A tryptophan sits in a loop of the target, the ferredoxin subunit of a bifunctional 3-phenylpropionate/cinnamic acid dioxygenase from Actinomycetes, in a site it shares with several glutamates. The binder is an antibody Fv. Nothing here has been assayed: all structures and effects on binding are model predictions.

Target sequence: MTYVKVCPLADVPADGALAVEVGDTPVAIARSGEDLYALNDICSHAEVSLSEGEVYDGTIECWLHGSCFDLRTGKPTNPPATQPVATYKVKVEDGDVYVSLGSDD

Starting design: VH: QVQLQESGPGLVKPSETLSLTCTVSGFSIRRSGWHWVRQAPGKGLEWLGVIAGSTYIYYNTPFTSRLTISVDTSKNQFSLKLSSVTAADTAVYYCARLYGYVFPHWGQGTLVTVSS VL: EIVLTQSPDFQSVTPKEKVTITCRASQSVWNRLHWYQQKPDQSPKLLIKHATTLESGIPSRFSGSGSGTDFTLTINSLEAEDAATYYCQQTITIYTTFGQGTKLEIK

The two are predicted to dock like this:
């Protein structure tokens, strides 16, 4: 499991999201309450950035078409999106956010 | 800091094609939505269209037959072409960034006059 | 197409007065209604986002209210620099539209 440091925790908006990159993979770091999530930043329906959408009710909303994705599972909660987005492992160490894309050990 | 700058000819003859480019600095055009909005003299703001995520293009309905929006990601630019122009197309043309749900960033605007 | 209708089209105002501008949407836009200020020969400037949230750097005399179809921009204690045209905008869909504008001038 390879974790990559992506940003300071302070850069992630409360009840919001921040776009980062892990290698060539775009990742949204979402903050909901005291919880932190990492998802692929590309909406599965329209290929726009999820991190520019609103975080609420344990979801992140795609701003283009209004589909929401569950932050824990990446599954869409409403159409037009029908496919999940990838989720990644995330942790905080010494005030910095680390993400693992879930590579084989 | 995100900055947008419109460029292109300020005078276009009737029936020809109006062509503008918006140069974006401080942010990649691969993300967000990149809009064209115009304002005829003394009139309100009129949305023309958007390119979102570099590949999704949406045009305001009256312009679908005349308007082309394109992107050059290597130059961090997006462009507008409006064909078969008339005097009614005389306006200040703005490029703008949609960040999430709002337009927090606009270019300064460029006046294009359609005249013989 | 979602039509936004502002009222009034024009208002002559005195400094320090409270000014109210309304925007009515032809169908619900939830809170995806935003307000912009445009001064002569300038680009529009974002004032209020999501109906009620003041954009960073905007003076607190500006406020927004409403949801659904009926929205209000309020300027408490108008200043001379607030003479401008104000636009509402909906972004509930990617086919965004603007109201026709409200021009405020100083008496």
């Amino acid at each position: 499991m390879t974790y990559v440091k992506v940003c300071p925790l302070a850069d992630v908006p409360a009840d919001g999201a921040l776009a980062v990159e892990v290698g060539d993979t775009p990742v949204a770091i979402a903050r909901s309450g005291e919880d932190l999530y990492a998802l692929n930043d590309i909406c599965s329906h329209a290929e726009v950035s999820l991190s520019e959408g609103e975080v609420y009710d344990g979801t992140i909303e795609c701003w283009l078409h209004g589909s929401c994705f569950d932050l824990r599972t990446g599954k869409p909660t409403n159409p037009p999106a029908t496919q999940p987005v990838a989720t990644y492992k995330v942790k905080v160490e010494d005030g910095d956010v680390y993400v693992s894309l879930g590579s084989d050990d | 800091q995100v900055q947008l700058q419109e460029s292109g000819p300020g005078l276009v003859k009737p029936s020809e094609t109006l062509s503008l480019t918006c140069t974006v600095s401080g942010f990649s055009i691969r993300r967000s939505g990149w809009h064209w909005v115009r304002q005829a003299p003394g009139k309100g703001l009129e949305w023309l269209g958007v390119i979102a995520g570099s590949t999704y293009i949406y045009y305001n309905t009256p312009f679908t037959s005349r308007l082309t929006i394109s992107v050059d990601t290597s130059k961090n630019q997006f462009s507008l072409k409006l064909s078969s122009v008339t005097a009614a197309d005389t306006a200040v043309y703005y490029c703008a960034r949609l960040y999430g749900y709002v337009f927090p960033h606009w270019g300064q605007g460029t006046l294009v006059t359609v005249s013989s | 197409e979602i039509v936004l209708t502002q009222s009034p089209d024009f208002q002559s105002v005195t400094p320090k007065e409270k000014v109210t501008i309304t925007c009515r949407a032809s169908q619900s836009v939830w809170n995806r209604l935003h307000w912009y200020q445009q001064k002569p020969d300038q680009s529009p400037k974002l004032l209020i986002k999501h109906a009620t949230t003041l954009e960073s750097g905007i003076p607190s005399r500006f406020s927004g209210s409403g949801s659904g179809t009926d929205f209000t921009l309020t300027i408490n204690s108008l200043e001379a620099e607030d003479a401008a045209t104000y636009y509402c905008q909906q972004t509930i869909t990617i086919y965004t539209t603007f109201g026709q504008g409200t021009k405020l001038e100083i008496k």

Numbering is sequential along each chain, and residues without a chain label belong to the target. At the start, heavy-chain L98 and heavy-chain Y101 rest against that tryptophan, W63, while light-chain I94 meets L64. Heavy-chain R31 forms a salt bridge with E21, and light-chain R32 pairs with E54 and E61.

Q: Heavy-chain S32, in CDR-H1, hydrogen-bonds to E52. What does heavy-chain S32N do to the interaction?

A: It is predicted to loosen it, so serine stays. The model cannot place this design reliably. Asparagine can also donate a hydrogen bond, but may be too long to do so here.

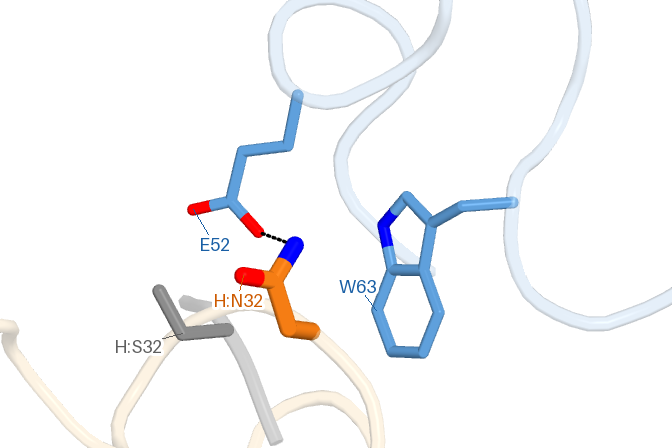
Heavy-chain S32N beside E52 and W63, with the old side chain gray, the new one orange and target residues blue. In every panel, a dashed line is a polar contact in that particular model; the text follows the consensus of the predictions, so the two can differ.

Q: In CDR-H2, heavy-chain G53 grazes E47 and V48, and heavy-chain Y56 rests on A46. Do heavy-chain G53R and Y56D together leave binding unchanged?

A: No, predicted binding goes down, and both are dropped. No dependable structure emerges. Arginine may crowd the space around the glycine, or aspartate may be repelled by this acidic surface.

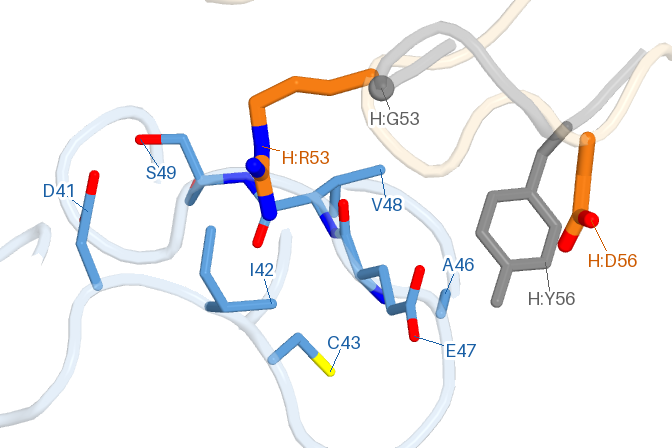
Heavy-chain G53R and Y56D, overlaid on the earlier pose near A46, E47 and V48.

Q: Heavy-chain Y56 lies against A46, while light-chain W30, in CDR-L1, skims E54 and the target's Y56. How would heavy-chain Y56V with light-chain W30Y change engagement?

A: The pair weakens modelled engagement and is set aside. Its placement is uncertain. Both side chains shrink and may cover less of the target, but their effects cannot be separated.

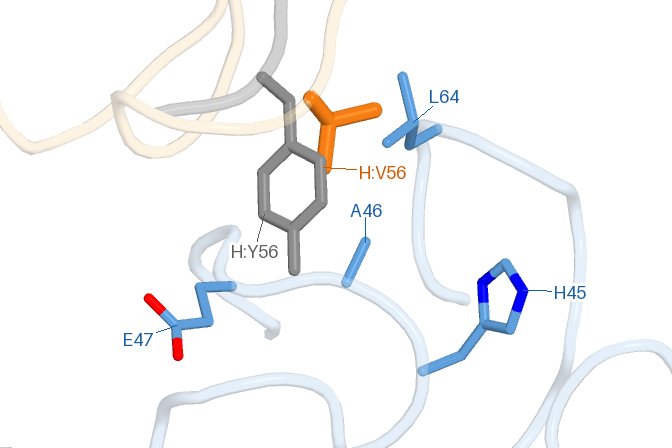
Heavy-chain Y56V with H45, A46, E47 and L64.

Q: Heavy-chain Y101, in CDR-H3, lies across G53, E54 and W63, hydrogen-bonding to E61 and the E54 backbone. Is heavy-chain Y101F a stronger binder than the best design so far?

A: Yes, it is predicted to be stronger, and the swap is kept. Phenylalanine retains the ring contacts and also presses against E61. Elsewhere, heavy-chain R31 settles onto I42 and V48 and gains a backbone hydrogen bond with S49. The tyrosine hydroxyl's bonds may not repay the cost of taking it out of water.

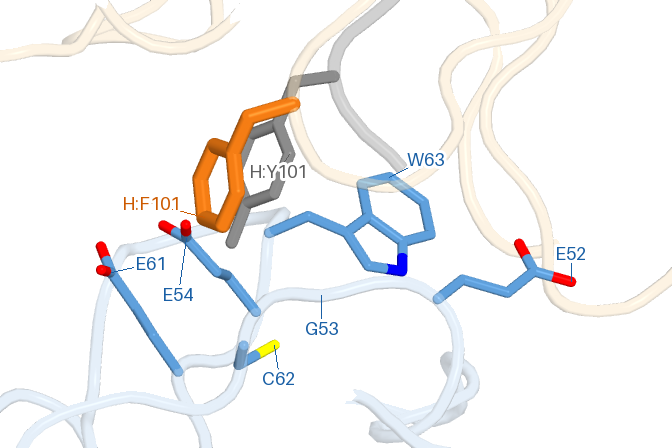
Heavy-chain Y101F among G53, E54, E61 and W63.

Q: In CDR-H1, heavy-chain F27 just reaches E52, and heavy-chain R31 contacts I42, V48 and the S49 backbone. What do heavy-chain F27L and R31H do to the interaction?

A: They loosen the computed interaction, so neither stays. Leucine remains marginal, while histidine keeps arginine's contacts and bonds to the E47 backbone. However, light-chain H50 loses its hydrogen bond to E54, which may outweigh that gain.

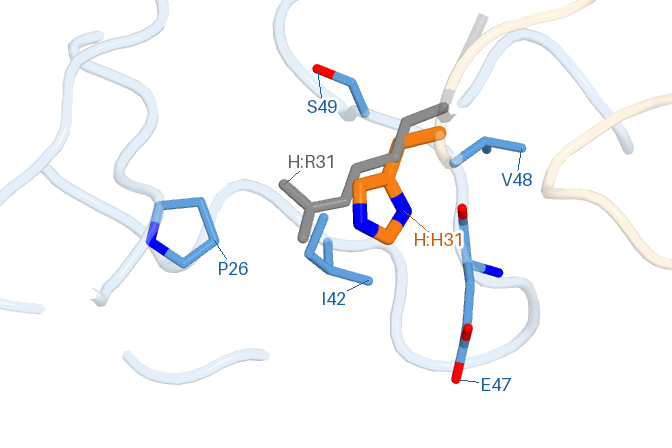
Heavy-chain R31H near I42, E47, V48 and S49.

Q: Heavy-chain L98 leans on W63, and heavy-chain F101 covers G53, E54, E61 and W63. Do heavy-chain L98Y and F101R leave binding unchanged?

A: No, predicted binding falls sharply, and the design is discarded. There is no trustworthy pose to inspect. Tyrosine may overfill the space beside W63, and arginine, despite the nearby glutamates, may be a poor substitute for a flat nonpolar ring.

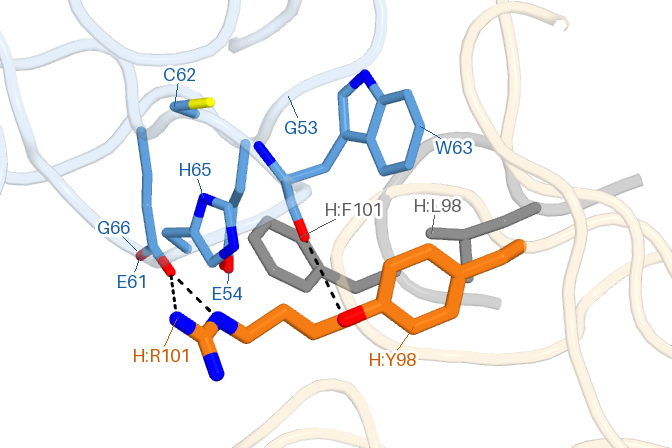
Heavy-chain L98Y and F101R around E54, E61 and W63.

Q: Heavy-chain R31 touches I42, V48 and S49, and light-chain R32 forms salt bridges with E54 and E61. How would heavy-chain R31S with light-chain R32L change engagement?

A: Engagement is expected to weaken greatly, so both arginines remain. The model settles on no clear arrangement. Serine is probably too short to cover I42 and V48, and leucine cannot offset the glutamates' charge.

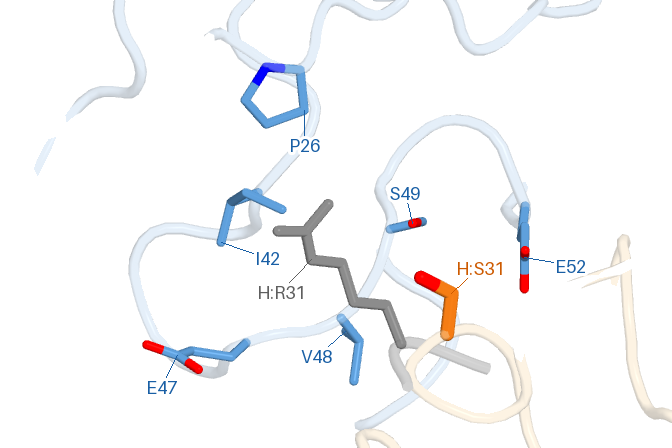
Heavy-chain R31S, superimposed on the earlier pose beside I42, V48 and S49.

Q: Heavy-chain A52, in CDR-H2, touches W63, as does heavy-chain F101. Is the design with heavy-chain A52E and F101Y stronger than the best design so far?

A: No, it is predicted to be much weaker and is dropped. Its contacts are unresolved. Restoring tyrosine undoes an earlier gain, but the larger size of this loss suggests that a charged glutamate beside W63 also costs something.

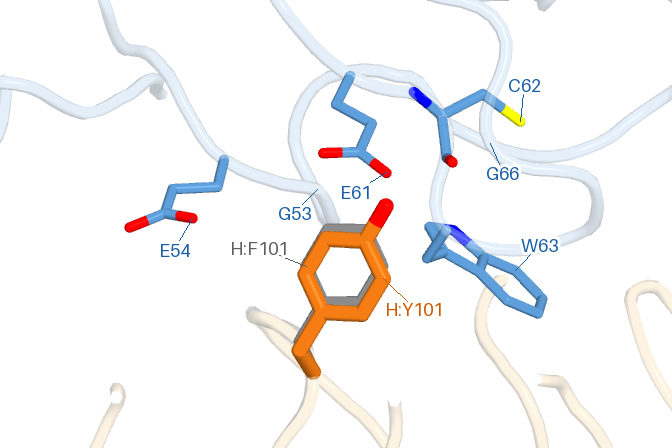
Heavy-chain F101Y, laid onto the earlier pose with E54, E61 and W63.

Q: Heavy-chain R31 meets I42, V48 and S49, and light-chain W30 now rests on the target's Y56. What do heavy-chain R31H and light-chain W30L do to the interaction?

A: They loosen it in the model, and neither is kept. Histidine adds contact with E47 and heavy-chain A52 reaches L64, but the new leucine finds no lasting partner. Losing the aromatic contact may matter, as may the bond from light-chain H50 to E54, which disappears in both histidine designs.

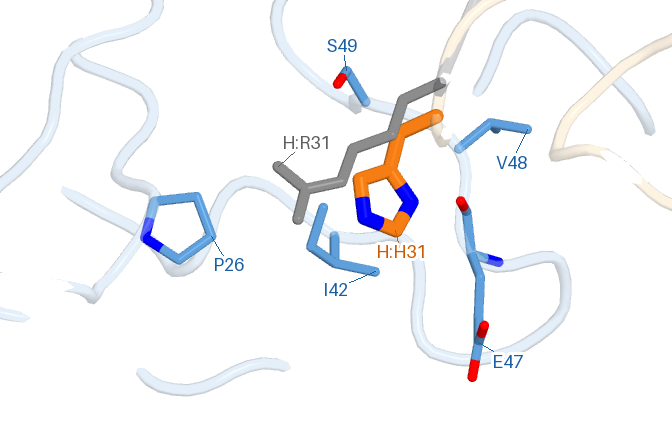
Heavy-chain R31H with P26, I42, E47, V48 and S49.

Q: Heavy-chain S32 bonds to E52, and heavy-chain Y56 now spans A46, L64 and H65. Do heavy-chain S32M and Y56F leave binding unchanged?

A: No, computed binding drops steeply, and both are rejected. No reliable complex is predicted. Methionine is the likelier cause, since it adds bulk and cannot replace serine's hydrogen bond, but the pairing leaves that unproven.

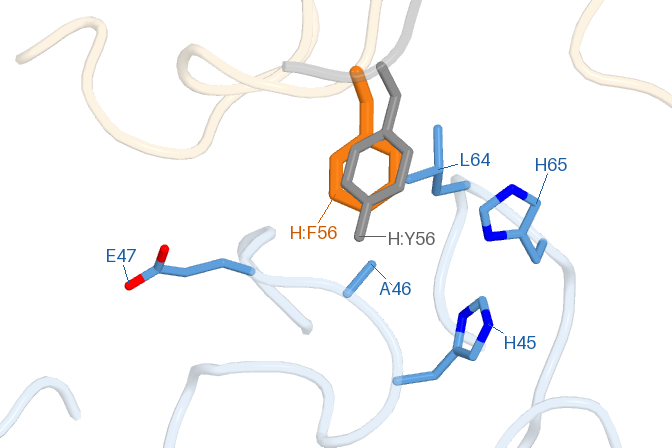
Heavy-chain Y56F beside A46, L64 and H65.

Q: Heavy-chain R31 sits against I42 and V48, and heavy-chain Y56 against A46, L64 and H65. How would heavy-chain R31Y and Y56Q change engagement?

A: They strengthen predicted engagement, and both carry forward. The new tyrosine spreads over I42, E47, V48 and S49, preserving the backbone bond to S49. Glutamine only brushes its neighbours, while heavy-chain A52 gains L64. A broad ring plausibly suits the nonpolar I42 and V48, though neither swap is tested alone.

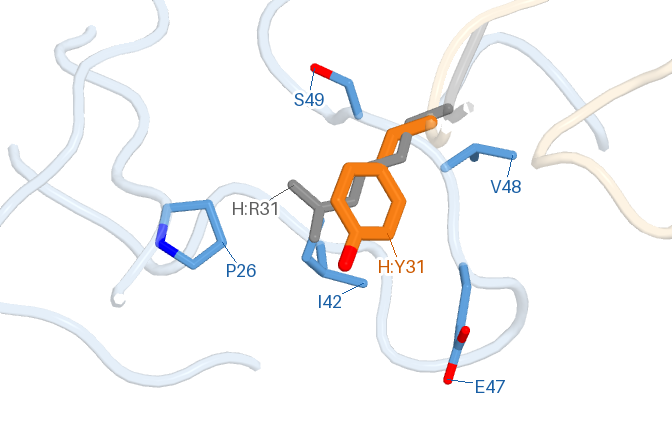
Heavy-chain R31Y near I42, E47, V48 and S49.

Q: In CDR-H3, heavy-chain R97 forms a salt bridge with E52, and heavy-chain G100 bonds to it backbone to backbone. Is the design with heavy-chain R97Y and G100R stronger than the best design so far?

A: Yes, it is predicted to be far stronger, and both swaps are adopted. Tyrosine lies against E52 and hydrogen-bonds to it. The new arginine keeps the backbone bond, adds a bond to the D15 backbone and runs alongside E54, forming a salt bridge that light-chain R32 gives up. The pair probably helps by reaching more of the target while still holding E52.

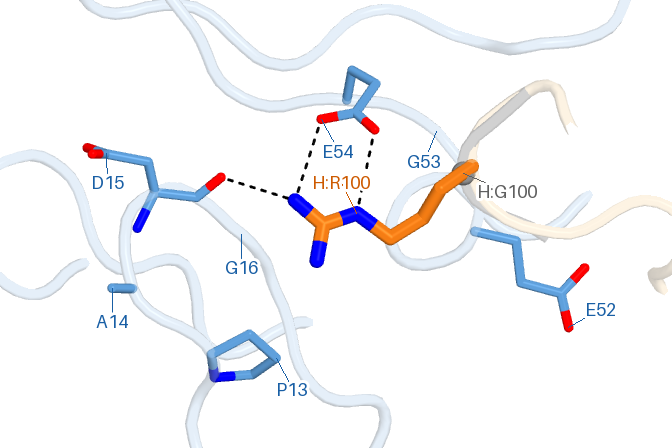
Heavy-chain G100R with D15, E52 and E54.

Q: Heavy-chain G53 makes only glancing contact with E47 and V48. What does heavy-chain G53L do to the interaction?

A: It loosens the modelled interaction severely, so glycine stays. Leucine scarcely reaches E47, and L64 trades its contact with heavy-chain A52 for heavy-chain Q56. These small shifts do not explain so large a loss. The loop may need glycine's size or backbone freedom, which would also fit the earlier arginine design.

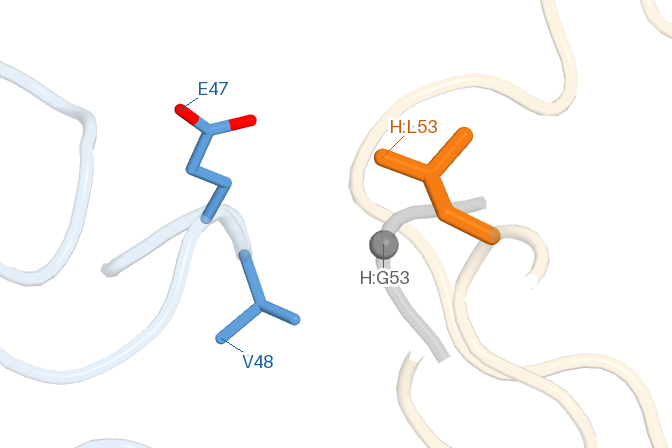
Heavy-chain G53L next to E47 and V48.

Q: Heavy-chain F27 grazes E52, and heavy-chain S32 hydrogen-bonds to it. Do heavy-chain F27K and S32I leave binding unchanged?

A: No, predicted binding goes far down, and the pair is dropped. Lysine gains a salt bridge to E52 and isoleucine presses against that glutamate, but serine's bond is gone and heavy-chain Y97 loses its hold on E52. A branched nonpolar side chain may disrupt this polar cluster more than a salt bridge can repair.

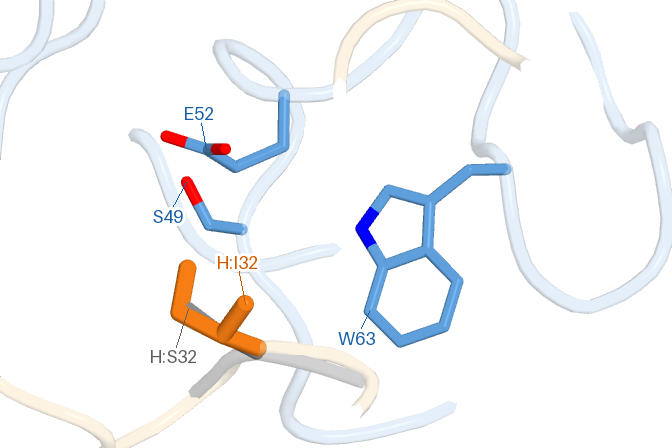
Heavy-chain S32I with S49, E52 and W63.

Q: Heavy-chain S32 offers its hydroxyl to E52. How would heavy-chain S32Y change engagement?

A: It greatly weakens predicted engagement, and serine is retained. The model finds no convincing placement. Tyrosine carries its hydroxyl much farther out, and every replacement tried here is larger than serine, suggesting a tight space.

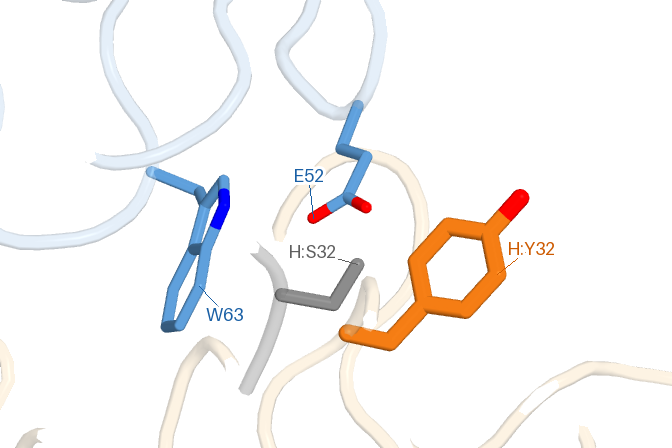
Heavy-chain S32Y beside E52 and W63.

The best design overall carries heavy-chain R31Y, Y56Q, R97Y, G100R and Y101F, with the light chain unchanged. It has a confidently modelled interface and is predicted to bind far better than the start.

Final design: VH: QVQLQESGPGLVKPSETLSLTCTVSGFSIRYSGWHWVRQAPGKGLEWLGVIAGSTQIYYNTPFTSRLTISVDTSKNQFSLKLSSVTAADTAVYYCAYLYRFVFPHWGQGTLVTVSS VL: EIVLTQSPDFQSVTPKEKVTITCRASQSVWNRLHWYQQKPDQSPKLLIKHATTLESGIPSRFSGSGSGTDFTLTINSLEAEDAATYYCQQTITIYTTFGQGTKLEIK

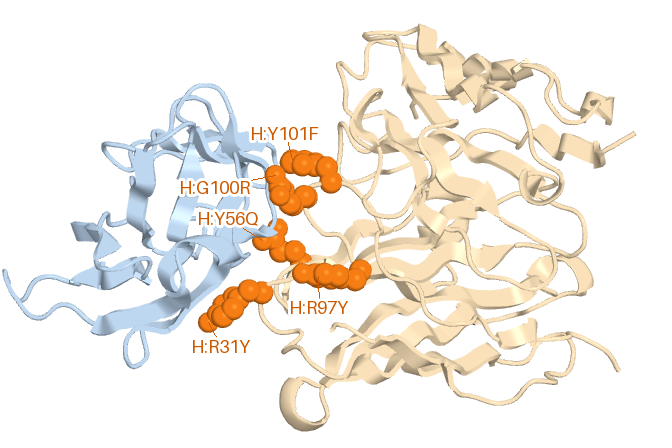
The whole final complex, with the target pale blue, the binder pale orange and side chains that differ from the start as orange spheres.

Around W63 and L64, the predictions favor nonpolar side chains: heavy-chain A52, L98 and F101, plus light-chain I94. Aromatic rings flank them, with heavy-chain Y31 over I42 and V48, heavy-chain Y58 at L64 and H65, and light-chain W30 on the target's Y56.

At the glutamates, they favor well-placed polar partners: heavy-chain S32 and Y97 for E52, heavy-chain R100 and light-chain H50 for E54, and light-chain R32 for E61. They argue against enlarging heavy-chain S32 or heavy-chain G53 and, on the evidence of paired swaps only, against putting charged side chains beside W63.